Editing a nanobody against a mycobacterial PE domain-containing protein

The target is a PE domain-containing protein from Mycobacterium, possibly just one domain of it: MSAGPIVIANGISLTPAPGWTLTNRGPNWVTLYNADSTARIQVEVKPAGGADILAELQADINRLTSTPTTGLTNVTNLTGPSVKARHGANFQQQASIDYTADISTQQGTIPVLGVFDELLNTSTLLSAFIDYREDGEASTHSADSGGMMINSML

The starting nanobody, numbered sequentially rather than by an antibody scheme: QVQLQESGGGSVQPGGSLTLSCAASGYTFDDYGSGWFRQAPGKENEGVAAIDNLGLYVTYADSVKGRFTISRDNAKDTVYLRMNSLKPEDTAIYYCASWEEGFDYNEDDFYWGQGTQVTVSS

Here is the predicted structure of the unmutated complex.
């Protein structure tokens, strides 16, 4: 059963991919997991500090990874950032960086594969920061789910 | 009224074990991350262990990995710290803490317990 759009903040909503559910939220952020909790998306909507989407993405990554309670360690292998134009009503630029990391679970440490994304409204400087990640054993996880949910925010 | 109440502290010989409990009330515990911090005399407060709101992800300080286990029971609104192979260096006041799992991490915004003493001495 798919859920309808989830309003995050500032008129921005996200439509869950099939099988994904909202598991936590705050005033300007949401967290969703896929059905077996092997993949997660977390999204924050906020004003950007400026018009440079790469600077914004890096600041948000630094803020996230400096919080040890997120469970991420050894965040490495960030590719060079990619920036692309988007033709959405809400956001007109997207910056992305692929990463690998380790996550500690109650059953032990496992590798994760993830993508950090920044979306930017180039007129208002509203931004969205997205952390999408999958357990490293999840070769059957679909990057399509992350893409679908990001596209629904545009 | 938010309350975090620690229990289970005490004195133990090196190599011994203790389990700390922290009972939460006054908020929706299942929406919050929880964890344990400790402060030894003359030292800064340090994070010991953390667990996310769903109990899926845990984090440990390097000094306690393999010896300490954090867990939570959302039906009882309680977070636990099982401490094995205790060393004199583990002597400290242990504080339970709880926080919203957003993107901003600021210990001044956490809910905090009053602390429980753990003493490891030969």
């Amino acid at each position: 059963m798919s859920a309808g759009p989830i309003v995050i903040a500032n008129g921005i909503s996200l439509t869950p991919a099939p099988g994904w559910t909202l598991t936590n939220r705050g005033p300007n952020w949401v967290t969703l997991y896929n059905a077996d909790s092997t993949a997660r998306i977390q999204v924050e909507v906020k004003p950007a500090g400026g018009a440079d989407i790469l600077a914004e993405l890096q600041a948000d990554i630094n803020r996230l990874t400096s919080t040890p309670t997120t469970g991420l360690t050894n965040v490495t292998n960030l590719t060079g950032p990619s920036v692309k134009a988007r033709h959405g009503a809400n956001f007109q630029q997207q910056a992305s960086i692929d990463y690998t990391a380790d996550i500690s679970t109650q059953q032990g440490t496992i590798p994760v594969l993830g993508v950090f994304d920044e979306l930017l409204n180039t007129s208002t400087l509203l931004s969205a920061f997205i952390d999408y990640r999958e357990d490293g054993e999840a070769s059957t996880h679909s990057a399509d789910s992350g893409g679908m949910m990001i596209n629904s925010m545009l | 009224q938010v309350q975090l109440q620690e229990s289970g502290g005490g004195s133990v010989q090196p190599g011994g074990s203790l389990t700390l409990s922290c009972a939460a009330s006054g908020y929706t515990f299942d929406d919050y991350g929880s964890g344990w911090f400790r402060q030894a005399p003359g030292k800064e407060n340090e994070g010991v262990a953390a667990i996310d709101n769903l109990g899926l992800y845990v984090t440990y300080a390097d000094s306690v990995k393999g010896r300490f286990t954090i867990s939570r029971d959302n039906a009882k609104d309680t977070v636990y710290l099982r401490m094995n192979s205790l060393k004199p260096e583990d002597t400290a006041i242990y504080y339970c803490a709880s926080w919203e799992e957003g993107f901003d991490y600021n210990e001044d915004d956490f809910y905090w317990g009053q602390g429980t003493q753990v003493t490891v001495s030969s």

The structures here are all computed, so every effect on binding is a prediction rather than a measurement.

1. Note on I51Q/V58H: predicted binding drops sharply from the parent (the best design so far, here the starting nanobody). Binder Ile51 only grazes target Gln106, but Val58 pairs its backbone with target Ser104 and packs against Ser104, Thr105 and Gln106. The variant has no reliable pose. Histidine may disturb that pairing, though either edit could be responsible.

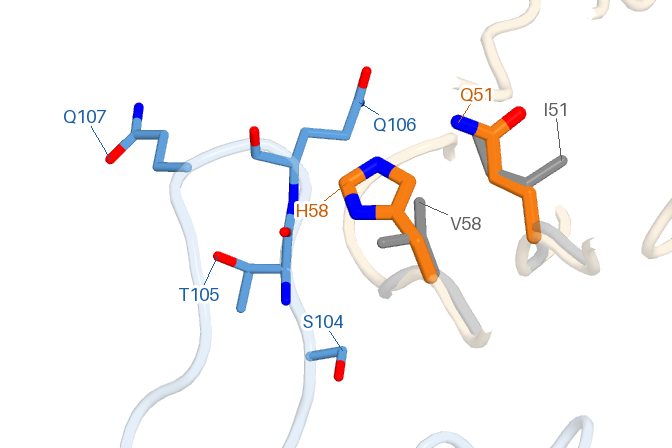
I51Q/V58H laid onto the parent's pose near target Ser104 to Gln107, with old side chains gray, new ones orange and target residues blue. These views use one predicted model apiece and draw its polar contacts as dashes; some don't hold up in repeat predictions, and the text doesn't count them.

2. E101P renders the binder much less potent in the prediction. The parent's Glu101, in CDR3, lightly touches target Asn24, Trp29 and Gln42, while the variant cannot be placed confidently. Proline restricts the backbone and removes its NH, which may distort the loop.

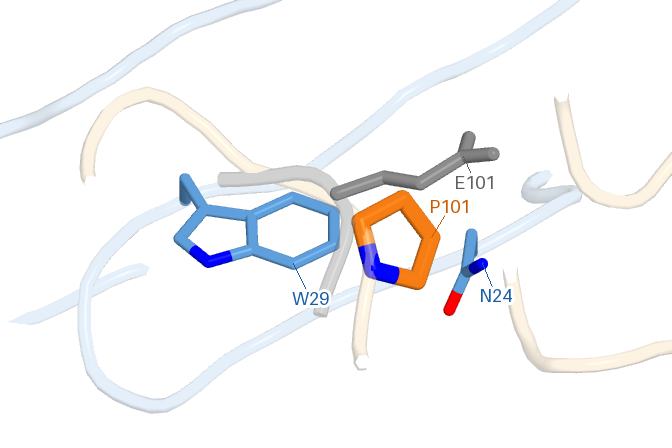
E101P beside target Asn24 and Trp29.

3. S34M is likely a major setback for modeled binding. Binder Ser34, in CDR1, has no consistent target contact, yet methionine leaves the complex without a dependable pose. The contacts don't explain this.

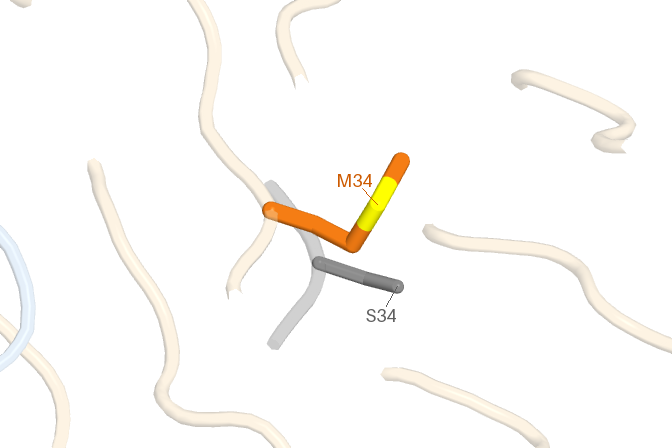
S34M, with no target residue near enough to draw.

4. Note on D31Q: predicted binding goes up, and this variant becomes the parent. Binder residue 31, in CDR1, makes a backbone hydrogen bond to target Asn24 both before and after. The gain may come from removing a negative charge near an acidic target, but no new contact accounts for it.

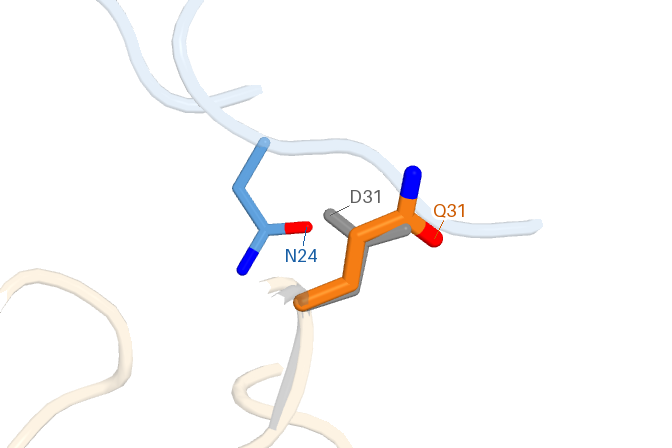
D31Q next to target Asn24.

5. F103Q renders the binder far weaker in the model. Phe103 in CDR3 packs against target Trp29, Gln42, Val43, Glu44, Leu64 and Phe129, and its backbone hydrogen-bonds to Arg63. With glutamine, no convincing pose emerges. A flexible polar amide is probably a poor substitute for a ring filling this partly hydrophobic pocket.

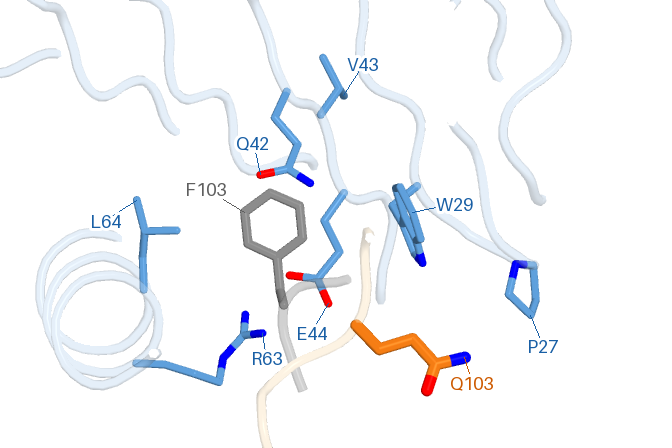
F103Q laid onto the parent's pose among target Trp29, Gln42, Glu44, Arg63 and Leu64.

6. D52I is likely a large setback for predicted binding. In CDR2, Asp52 just brushes target Tyr33, whereas isoleucine packs on target Thr70. Binder Asn53 gains hydrogen bonds to target Tyr33 and Arg40, and binder Tyr105 reaches target Thr69. However, binder Tyr57 loses its packing on target Tyr33 and Thr105, suggesting a loop rearrangement that costs more than the new contacts repay.

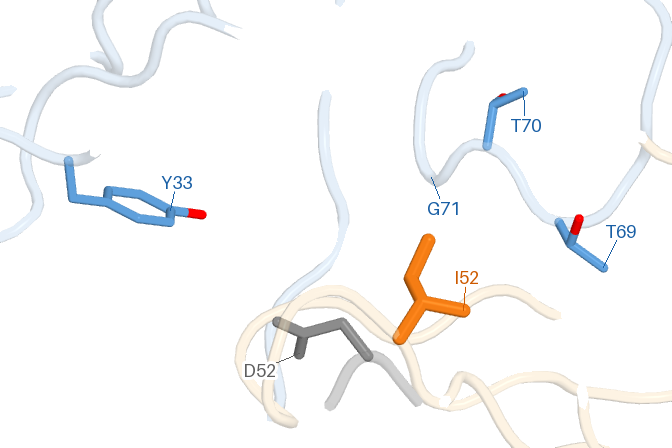
D52I with target Tyr33, Thr69, Thr70 and Gly71.

7. Note on N53R: computed binding falls a long way. Binder Asn53 sits at the fringe of target Thr23 and Asn24, and the arginine variant has no trustworthy pose. A long, charged side chain may not fit this CDR2 turn, though such faint contacts leave the cause open.

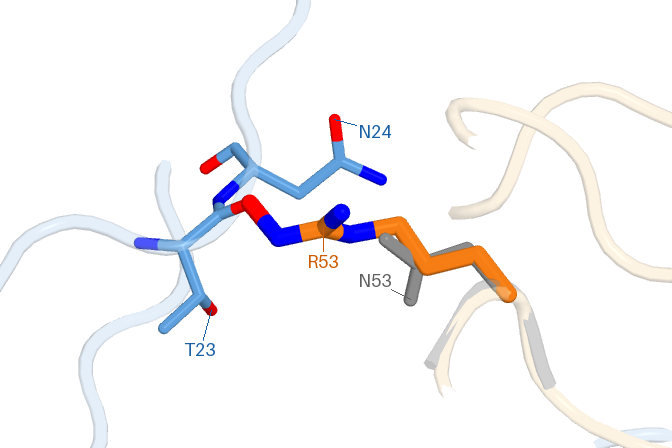
N53R near target Thr23 and Asn24.

8. W99Y renders the binder much more potent in the prediction and is carried forward. Either ring at this CDR3 position packs on target Thr69, and the only other change is that binder Phe103 loses contact with target Trp29. The smaller tyrosine may let the loop settle more comfortably, but the contacts don't explain so large a gain.

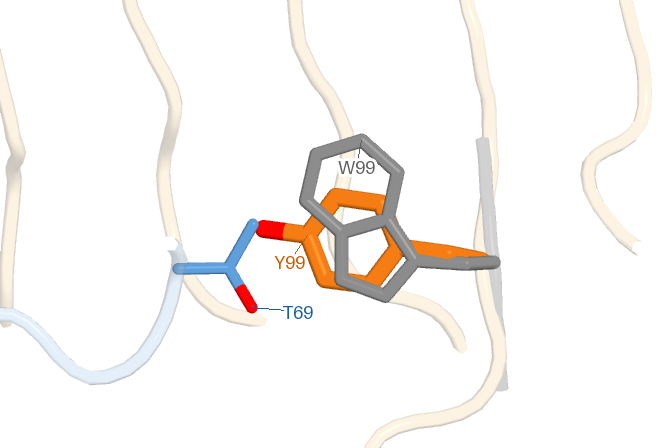
W99Y against target Thr69.

9. Y105N is likely a severe setback for modeled binding. Binder Tyr105 lies against target Thr67 and Pro68. Asparagine keeps Thr67 and adds a hydrogen bond to target Thr69, while binder Asp104 gains packing on target Arg63, but the Pro68 contact disappears. Aromatic rings pack well on proline, and the new contacts apparently cannot replace that.

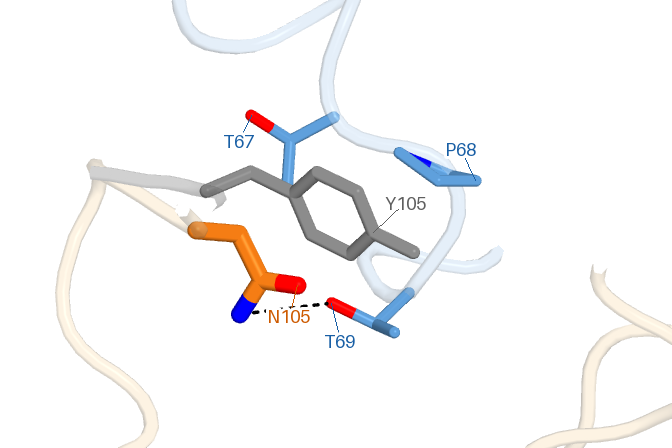
Y105N alongside target Thr67, Pro68 and Thr69.

10. Note on L56I/F103Y: predicted binding goes down. Binder residue 56 packs on target Tyr33 either way. Tyr103 keeps target Gln42, Leu64 and Phe129 but loses Val43 and Glu44, while binder Glu101 picks up target Trp29. The added hydroxyl may shift the ring in its pocket, although L56I could share the blame.

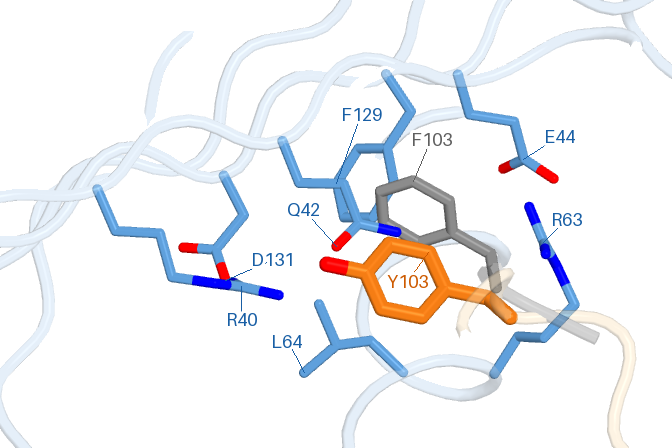
F103Y among target Gln42, Glu44, Arg63, Leu64 and Phe129.

11. G102M renders the binder far less potent in the model. Binder Gly102 skims target Trp29 and Gln42, right beside the Phe103 anchor, and methionine leaves the pose unresolved. There may be no room for a large side chain, or the turn may need glycine's backbone freedom.

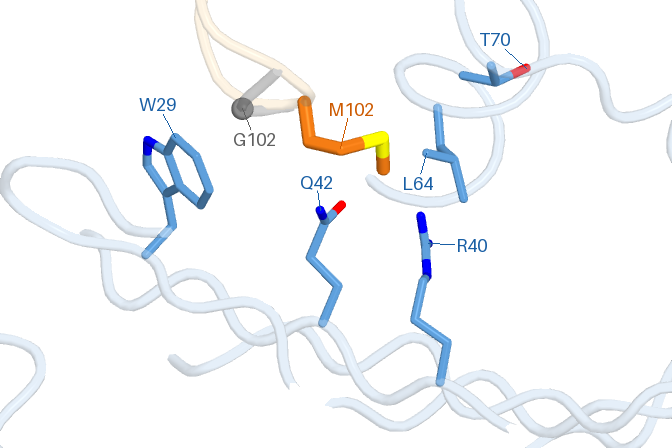
G102M near target Trp29, Arg40, Gln42, Leu64 and Thr70.

12. G102R is likely another large setback for predicted binding. Again, glycine's light contact with target Trp29 and Gln42 gives way to an uncertain pose. Since neutral and charged replacements both fare badly, bulk or backbone geometry seems a better explanation than charge.

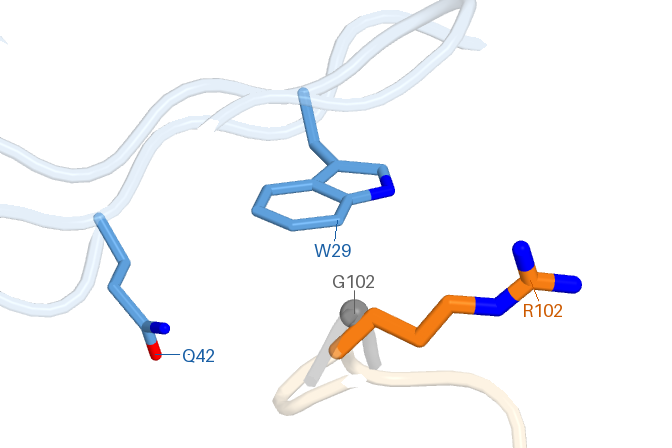
G102R beside target Trp29 and Gln42.

13. Note on E101D: modeled binding drops steeply. In the current parent, Glu101 hydrogen-bonds to target Asn24 and, through its backbone, to target Gln42. Aspartate keeps the backbone bond but loses Asn24, even as binder Phe103 regains target Trp29. The charge is unchanged and the side chain is one carbon shorter, so reach probably matters. Proline could not supply that side-chain bond either.

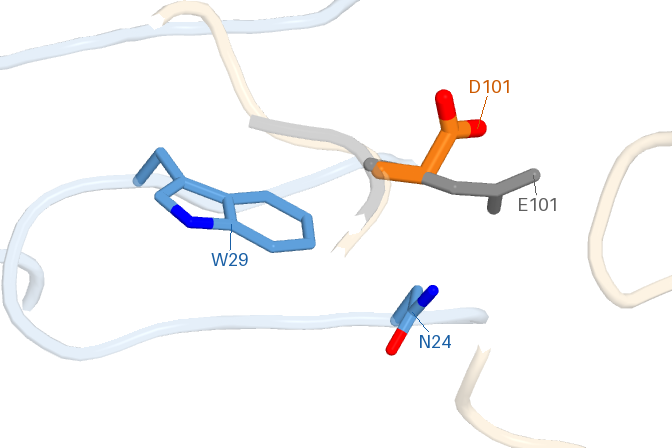
E101D with target Asn24 and Trp29.

14. T59E renders the binder less potent in the prediction. The parent's Thr59, in CDR2, hydrogen-bonds to the backbone of target Gly71, whereas glutamate merely packs there. Binder Phe103 again regains target Trp29. The loss could reflect the missing bond or a long, charged side chain crowding the target loop.

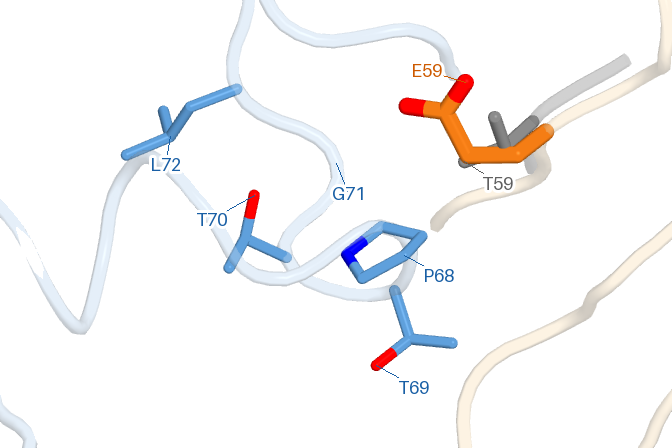
T59E by the target stretch from Pro68 to Leu72.

15. T59V/E100D is likely an improvement in predicted binding, and both edits join the parent. Binder Val59 gives up the Gly71 hydrogen bond and only brushes target Pro68, Thr69 and Gly71. That bond is evidently dispensable, so glutamate's problem was more plausibly size or charge. Binder Asp100 packs on target Trp29, where Glu100 only grazed Pro27 and Trp29. Elsewhere, binder Phe103 regains Trp29 and binder Val58 loses its packing on target Gln106. This variant alone cannot divide the credit.

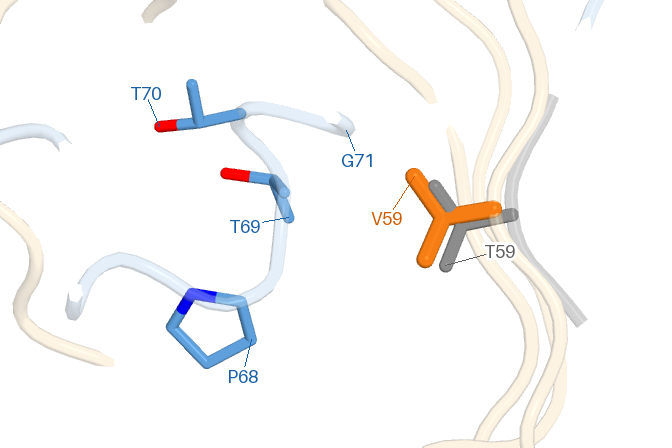
T59V near target Pro68, Thr69, Thr70 and Gly71.

16. Note on L54S/Y105W: predicted binding goes down heavily. In the parent, Leu54 packs on target Thr23 and Tyr33, and Tyr105 on target Thr67 and Pro68. The variant finds no reliable pose. Serine removes hydrophobic surface at one site and tryptophan adds bulk at the other, so either or both could be at fault.

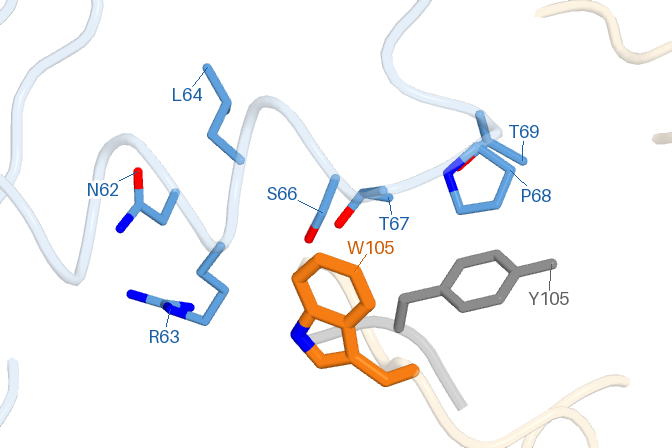
Y105W laid onto the parent's pose near target Arg63, Leu64, Thr67, Pro68 and Thr69.

17. D100E renders the binder neither more nor less potent in the model, so the parent stays. Aspartate's packing on target Trp29 reverts to glutamate's faint contact with Pro27 and Trp29. Because undoing this edit matters so little, T59V probably supplied the gain in variant 15, perhaps because valine keeps threonine's compact, branched shape without a hydroxyl to satisfy.

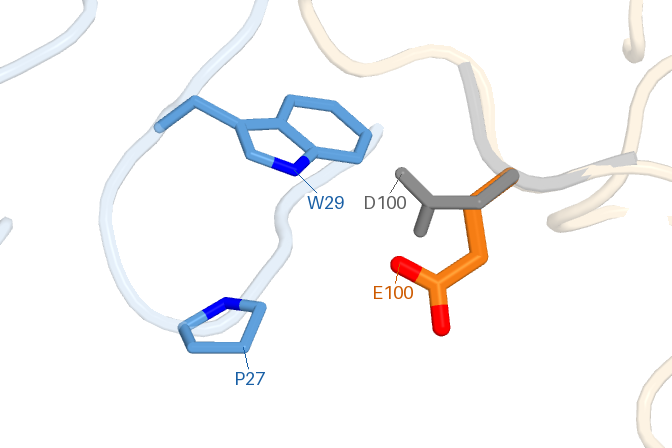
D100E next to target Pro27 and Trp29.

The best design overall is variant 15, which carries D31Q/T59V/W99Y/E100D. It has a confidently modeled interface and is predicted to bind far better than the starting nanobody.

Its sequence: QVQLQESGGGSVQPGGSLTLSCAASGYTFDQYGSGWFRQAPGKENEGVAAIDNLGLYVVYADSVKGRFTISRDNAKDTVYLRMNSLKPEDTAIYYCASYDEGFDYNEDDFYWGQGTQVTVSS

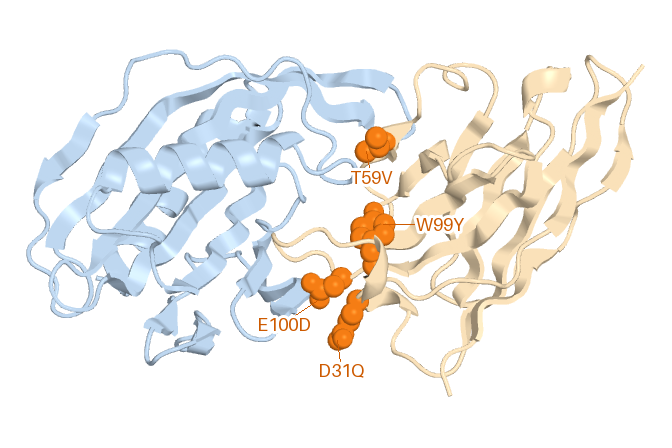
The final complex, with the target pale blue, the binder pale orange and side chains that differ from the start as orange spheres.

For this target, the predictions favor a CDR3 anchored by Phe103 in the pocket around target Gln42, Leu64 and Phe129. On either side, they favor binder Glu101, long enough to reach target Asn24, glycine at 102, and Tyr105 against target Thr67 and Pro68. Binder Asp104 forms a salt bridge with target Arg63 but also sits near the like-charged Glu44, and it was never varied. Tyrosine is strongly preferred to tryptophan at binder position 99, against target Thr69, while either acidic residue serves at 100.

In CDR2, the favored design gathers Leu54, Leu56 and Tyr57 around target Tyr33 and pairs the Val58 backbone with target Ser104, though no single edit tests these positions. Compact, nonpolar valine appears to suit binder position 59, and in CDR1 glutamine is preferred to aspartate at 31.

The predictions argue against a polar replacement for binder Phe103, proline or a shorter acid at 101, bulk at 102, a small amide at 105 and glutamate at 59. They also favor leaving binder Ser34, Asp52 and Asn53 alone: these residues hardly touch the target, yet the edit tried at each is computed to weaken binding greatly.